# Changes to a minibinder against an IrrE N-terminal-like domain

The target is an IrrE N-terminal-like domain-containing protein from the Parcubacteria group.

Target sequence: MRKSEPHLRANVGGARNIARKLLKDAQITEVPVNLRKVLDYLKTRHDLEIWRFPFKEMDGMLVTIDGQPTIGFNPDTSWVRRRFTIAHEIGHFLMGHTCNSNENAEAEAGQFAAELLMPLAFLKVDFPNEPDLEKLSYRYIVSKEALTWHLMDCRLI

Starting binder: MSILSKALKKSGKKFTAKELLKILRAFLKDDSEVAKIIVDVYEKLSDENKEYSQEEFMDIFVYVFRLLRENGLVEKVDINDFHFEKKKKD

In silico complex, binder last:
């Protein structure tokens, strides 16, 4: 873990694996993924704080303030969007992305968030039993767009 | 993808204090207390001849967030509390 590879080794497949490990370690066994339970686990291992920030055009950001890693999010967004935003910033935190992150880091954080909130292990069961994307989006508490994109990425559709 | 990250990457240039002020005003609420903090930070950048790198701008951005916290303009979320979305419905 600390003996890091060069920063050129980050990739989207790694992002999904990190999300799956987090779900396992946080003992997530059902959907919708209980993000509070995930955060409770993370706080046993890390000094991570989550704050409402007065954002206008940002949904969220990971910043370190006086040595304190902090997820700031926009409280004026929908619950579905806030869940994805917080998951996205958790991804940045766990993958060691800095505030100068690039498009690759953003893609990795998006892949992490998608897998965290829509774990493939659950989708493999739920999608064949109920292929109604609107109903599934309610079950997972994600946008229909995010669900559709993730199903395509996972080759279930 | 963060709008801030895209703006800094695409510019590829150093920033003046006035440009930093404009960017901060774009990303934060038009709340009067928030605006006052942004102006106060801008005034501390009174070295008008200095151009700021992307890294230096991000340090200033983080400093703004610290001031917001010190002035009670951010709110910590208690993870054991269901009020992630603490905003009341209108």
């Amino acid at each position: 873990m600390r003996k890091s590879e060069p920063h050129l080794r980050a990739n989207v497949g790694g992002a999904r694996n990190i999300a799956r490990k987090l779900l396992k370690d946080a003992q997530i066994t059902e959907v919708p993924v209980n993000l509070r339970k995930v955060l409770d686990y993370l706080k046993t291992r890390h000094d991570l704080e989550i704050w409402r920030f007065p954002f206008k055009e940002m949904d969220g950001m990971l910043v370190t303030i006086d040595g304190q890693p902090t997820i700031g999010f926009n409280p004026d967004t929908s619950w579905v969007r806030r869940r994805f935003t917080i998951a996205h910033e958790i991804g940045h935190f766990l993958m060691g992305h800095t505030c100068n992150s690039n498009e690759n880091a953003e893609a990795e954080a998006g892949q992490f968030a998608a897998e965290l909130l829509m774990p493939l292990a659950f989708l493999k069961v739920d999608f064949p039993n109920e292929p109604d994307l609107e109903k599934l989006s309610y079950r997972y508490i994600v946008s229909k767009e995010a669900l559709t994109w993730h199903l395509m990425d996972c080759r279930l559709i | 993808m963060s709008i801030l990250s895209k703006a800094l990457k695409k510019s590829g240039k150093k920033f003046t204090a006035k440009e930093l002020l404009k960017i901060l005003r774009a990303f934060l609420k038009d709340d009067s207390e928030v605006a006052k903090i942004i102006v106060d930070v801008y005034e501390k950048l009174s070295d008008e001849n200095k151009e700021y790198s992307q890294e230096e701008f991000m340090d200033i951005f983080v400093y703004v967030f610290r001031l917001l916290r010190e002035n009670g303009l951010v709110e910590k979320v208690d993870i054991n509390d269901f009020h992630f979305e603490k905003k009341k419905k209108d």

All structures here were modeled, so every effect on binding is a prediction and not a measurement.

## M1S/I3L

At the binder's N-terminus, M1 grazed target E106, while I3 in helix 1 had no lasting contact. The pair was predicted to enhance affinity, and this mutant became the incumbent.

S1 lay lightly against target M58, G60, H88, E89 and E106, L3 brushed E57, and the backbone of binder S2 gained a hydrogen bond to E106. A smaller first residue may have let the terminus settle closer, though neither change was tested alone.

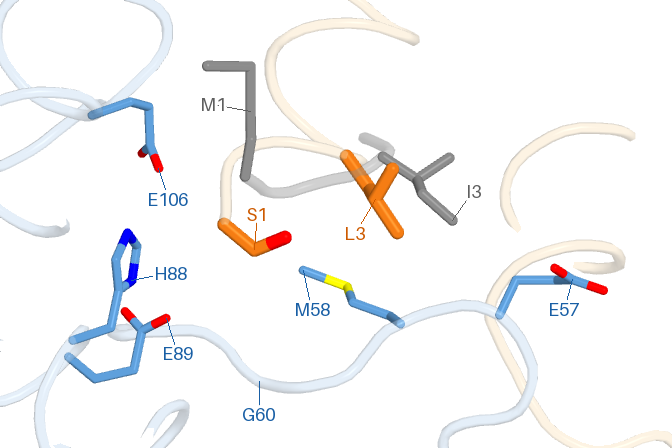
M1S/I3L near target E57, H88, E89 and E106, with the old binder laid onto the new pose, old side chains in gray, new ones in orange and target residues in blue. Dashes in these pictures mark polar contacts in a single prediction; only those that persist from model to model count as bonds in the text.

## R25Y/L73F

Binder R25, in helix 2, made a backbone hydrogen bond to target K56, and loop residue L73 skimmed target P54. The mutant's predicted grip was looser than the incumbent's.

Y25 only grazed K56, and F73 did no more than the leucine had. Binder V62 reached target I65, but the S2 hydrogen bond and binder I79's contact with target D40 were lost. The rings apparently added bulk without finding a surface to cover.

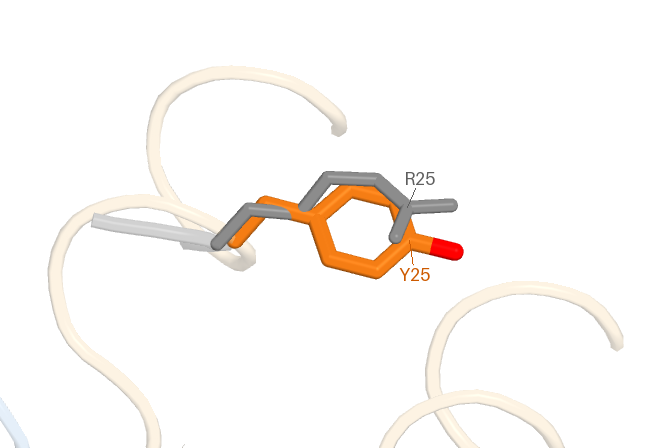
R25Y, with no target residue close enough to be drawn.

## S5Y/A26R

Binder S5 in helix 1 made slight contact with target S101 and E106, as did A26 in helix 2 with target K56 and E57. Modeled binding after these changes was stronger, and both were carried forward.

Y5 spread across target N100, S101, N102 and E106, while R26 lay against E57 and formed a salt bridge with it. Both longer side chains reached surface that the small ones had left open, so either could account for the gain.

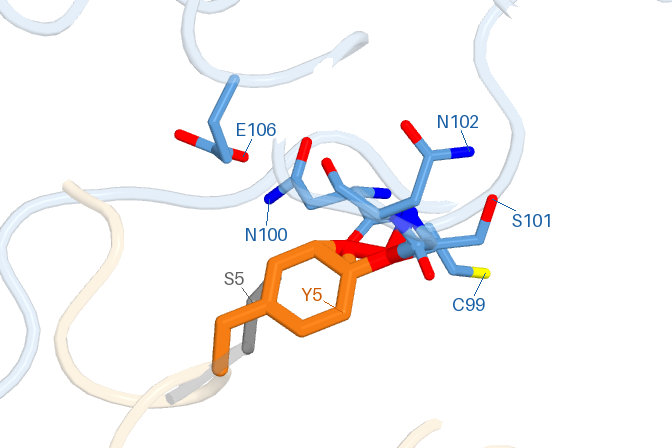
S5Y beside target C99, N100, S101, N102 and E106.

## Y5R/V77F

This mutant replaced the newly placed Y5 and loop residue V77, which shared a backbone hydrogen bond with target I50 and nestled against I50, W51, R52 and F73. Predicted binding was diminished.

R5 traded the tyrosine's broad contact for a salt bridge with E106. F77 kept the backbone bond but left W51 and R52, and nearby binder I79 lost its hydrogen bond to target R36. The ion pair may have been a poor exchange, or the ring may have fitted the strand less well than valine.

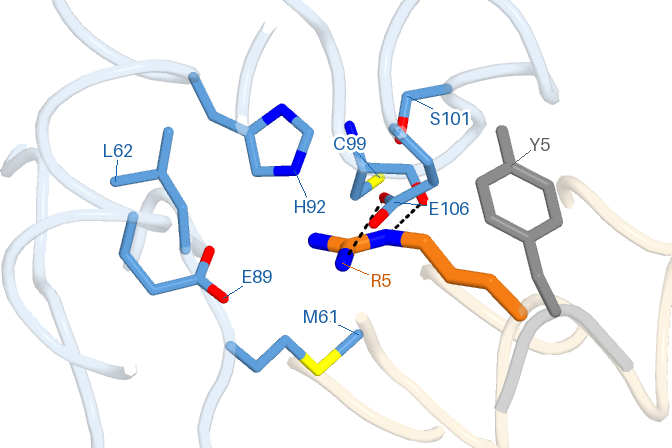
Y5R with target residues including H92, C99, S101 and E106.

## R25Y/L28I

Binder R25 bonded to target K56, and L28, in the loop after helix 2, rested on target F55. The computed effect was to reduce affinity.

Y25 kept the backbone bond this time, but I28 no longer sat against F55. Binder D30 lost its salt bridge with K56, and V34 came away from target P54. Isoleucine branches next to the backbone, which may have distorted this loop, although the tyrosine could also have contributed.

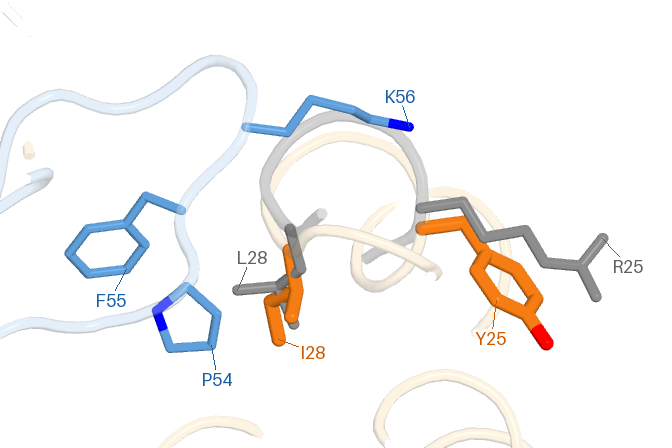
L28I and R25Y beside target P54, F55 and K56.

## S1N/E85D

Binder S1 lightly touched target D59, H88, E89 and E106, and E85 in helix 5 made a backbone hydrogen bond to target W79. The modeled grip was neither tighter nor looser, so the incumbent stayed.

N1 brushed only E106, while D85 leaned on W79 and made its backbone bond to target R82 instead. These polar substitutions seem to have rearranged contacts without adding much.

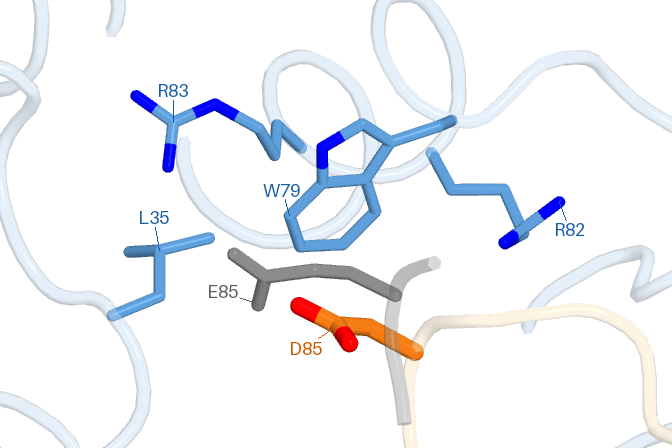
E85D among target L35, W79, R82 and R83.

## S2Y/F82N

Binder S2 in helix 1 sat against target E106, and F82 in helix 5 glanced off target R36 and R52. Predicted binding afterward was about the same, and neither change was kept.

Y2 only skimmed E106, and N82 only R36, while binder E85 picked up contact with R36. The phenylalanine had been little engaged in this model, which may explain why a small polar residue could stand in.

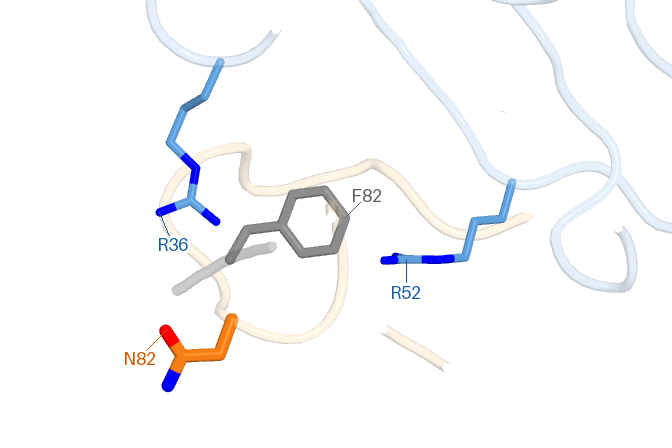
F82N near target R36 and R52.

## L28I/K86R

Here the change at L28, the binder's contact with target F55, was paired with one at K86, a helix 5 residue that grazed target W79. Computed binding was diminished.

R86 found no stable partner, and I28 made only faint contact with target P54, F55 and K56. Binder D30 and V34 again lost their holds on K56 and P54. The same losses in both mutants carrying L28I suggest that this loop needs leucine's shape as well as its hydrophobicity.

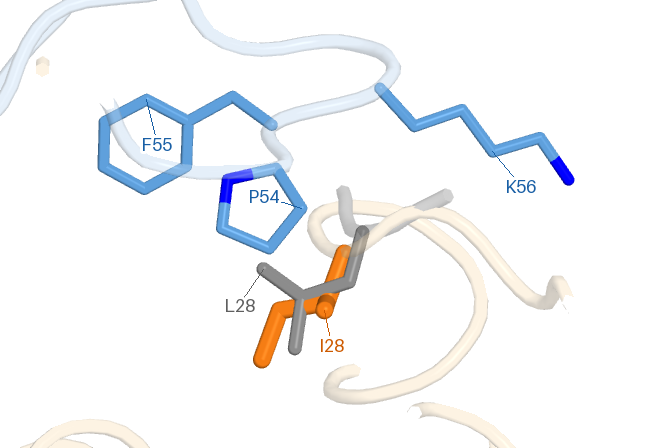
L28I next to target P54, F55 and K56.

## K76F/V77M

Binder loop residue K76 lay along target E49 and W51, forming a salt bridge with E49, while V77 gripped the same strand around I50. The changes were predicted to reduce affinity.

F76 retained W51 but could not pair with the acid. M77 kept the backbone bond and reached target L39 and I86, yet left W51 and R52, as F77 had. New contacts from binder D78 and D81 to R52 evidently did not compensate. The lost charge, the longer side chain at 77, or both may have been responsible.

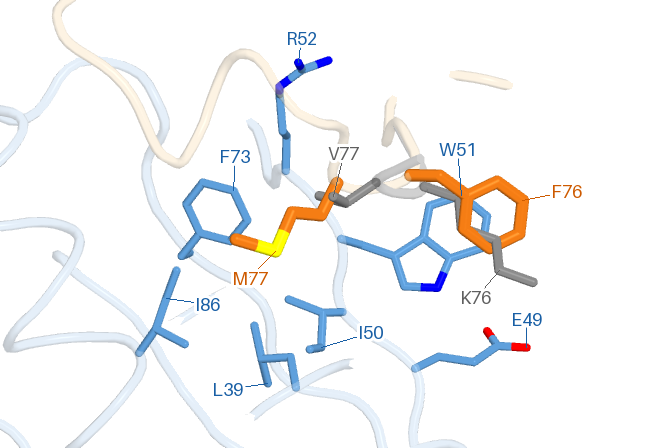
K76F/V77M with target L39, E49, I50, W51, R52, F73 and I86.

## S1K/K29V

Binder S1 had light contacts around target E89 and E106. Loop residue K29 lay against target P54, shared a backbone hydrogen bond with it, and formed a salt bridge with target D76. The mutant was expected to hold the target more loosely.

V29 preserved the P54 interactions but gave up the salt bridge. K1 found no steady partner despite the nearby acids, and binder S2, L3 and Y5 each lost contact area. Either the missing ion pair or an unsettled helix 1 could explain the decline.

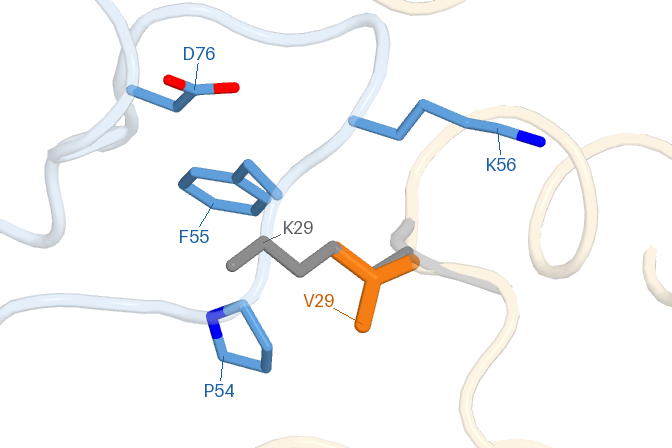
K29V near target P54, F55, K56 and D76.

## V74A/K86S

Binder V74, in the loop after helix 4, rested against target W51 and F53, and K86 just reached target W79. Predicted binding was stronger, making this mutant the incumbent.

A74 still met both aromatic rings, and S86 made a backbone hydrogen bond to W79. Along helix 4, binder M58, V62 and F65 gained contact with target M61, I65 and V63, respectively. Trimming the side chains may have let that helix seat more closely, but the credit cannot be divided.

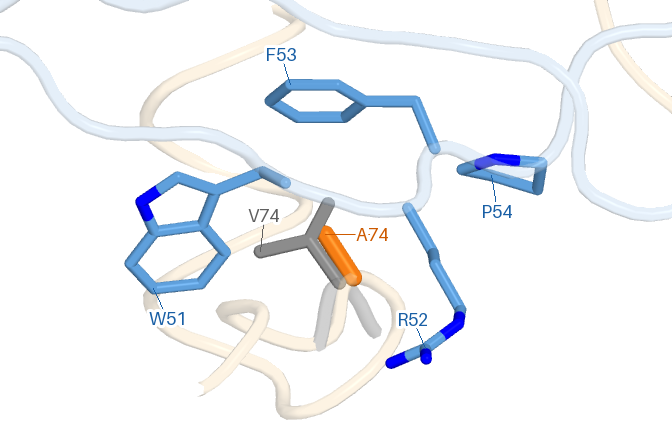
V74A beside target W51, R52, F53 and P54.

## F61P/R66K

Both changes fell in binder helix 4, where F61 covered target M58 and M61, and R66 lay against target I65. Modeled binding was diminished.

P61 made no lasting contact, whereas K66 kept I65 and added a salt bridge with target D66. Binder R25 also lost its bond to K56. Proline was the likelier cause, since it removed a ring from the methionine patch and tends to disrupt helices.

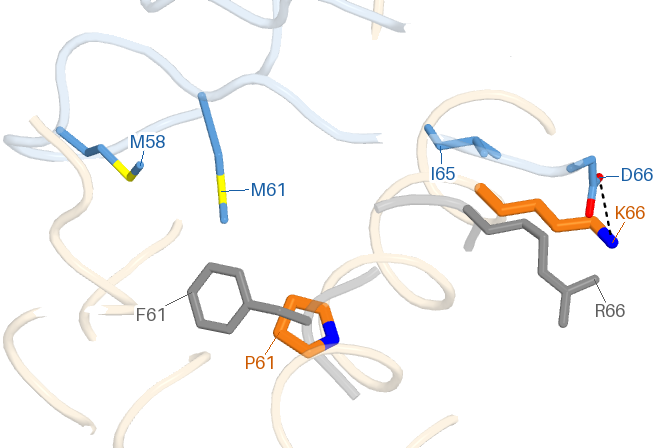
F61P/R66K facing target M58, M61, I65 and D66.

## R25E/D90E

Binder R25 made its backbone bond to target K56, and the C-terminal D90 touched target S78 and W79, hydrogen-bonding to the latter's backbone. The pair was predicted to be roughly neutral for affinity and was not adopted.

E25 kept the bond despite the charge reversal, as suits a backbone interaction. E90 lost its hold, but binder F84 gained contacts with target F73, W79 and R82, which may have offset that.

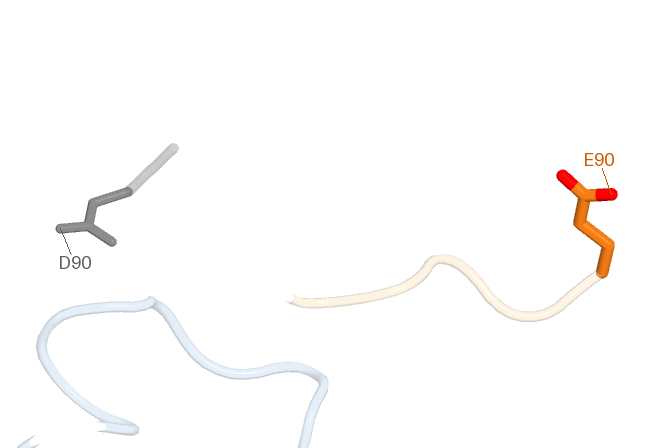
D90E, with the old binder laid onto the new pose and no target residue near enough to be drawn.

## F27I/R66K

Binder F27 in helix 2 shared a backbone hydrogen bond with target K56 and rested on E57 and M58, while R66 touched target I65. The computed grip was about as tight as before, and the incumbent stood.

I27 lay against target F55 and M58 and bonded to the backbones of K56 and E57, so a different hydrophobic residue seemed to serve. K66 again paired with D66. Its presence in a neutral mutant strengthened the case against proline at 61.

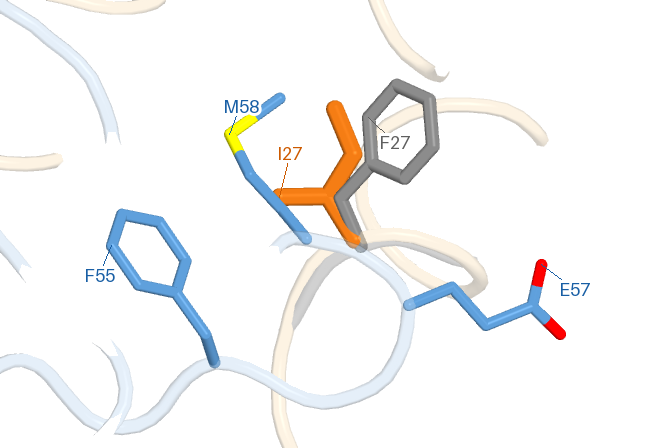
F27I beside target F55, E57 and M58.

## R26I/E75D

Binder R26 formed a salt bridge with target E57, and loop residue E75 held target R52 through both a salt bridge and a backbone hydrogen bond. Predicted binding was essentially unchanged, so neither change was kept.

D75 preserved both interactions with R52. I26 gave up the salt bridge but stayed against E57 and bonded to its backbone, suggesting that contact at 26 may matter more than charge.

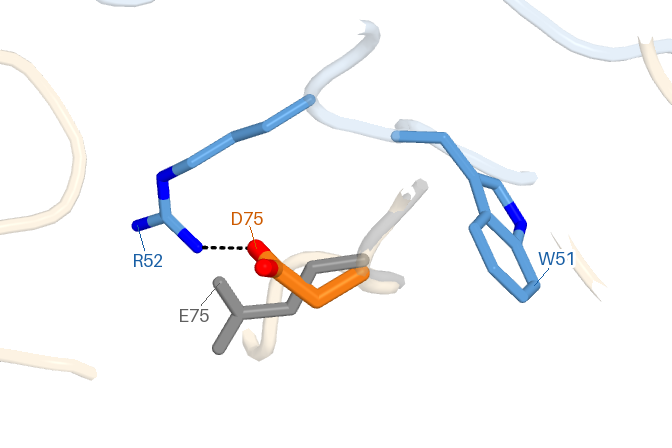
E75D next to target W51 and R52.

## The final design

The best design carried M1S/I3L, S5Y/A26R and V74A/K86S. It was predicted to bind far better than the starting binder, with a confidently modeled interface.

Final binder: SSLLYKALKKSGKKFTAKELLKILRRFLKDDSEVAKIIVDVYEKLSDENKEYSQEEFMDIFVYVFRLLRENGLAEKVDINDFHFESKKKD

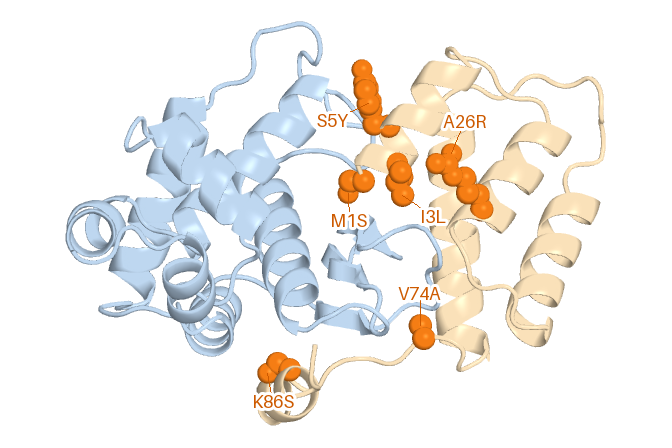
The final complex, with the target in pale blue, the binder in pale orange and side chains that differ from the start as orange spheres.

## What the target wants

The predictions favor a binder that follows target residues 49 to 57 with backbone hydrogen bonds, here from binder positions 25, 27, 29, 75 and 77. Alongside these, they favor leucine at 28 against target F55, a compact valine at 77, and alanine at 74 against W51 and F53. Helix 4 should present hydrophobic side chains, notably F61 and F65, to the target's M58, M61, F53, F55 and V63.

Around that core, the favored charges are binder K29 opposite target D76, D30 opposite K56, K76 opposite E49, and either acid at 75 opposite R52. Tyrosine at 5, a side chain at 26 large enough to reach E57, and serines at 1 and 86 accompanied predicted gains.

The models argue most clearly against isoleucine at 28, proline at 61 and bulky residues at 77, and they also disfavor tyrosine at 25 and removing the lysines at 29 and 76. Because every change was made in a pair, these single-position preferences remain inferences.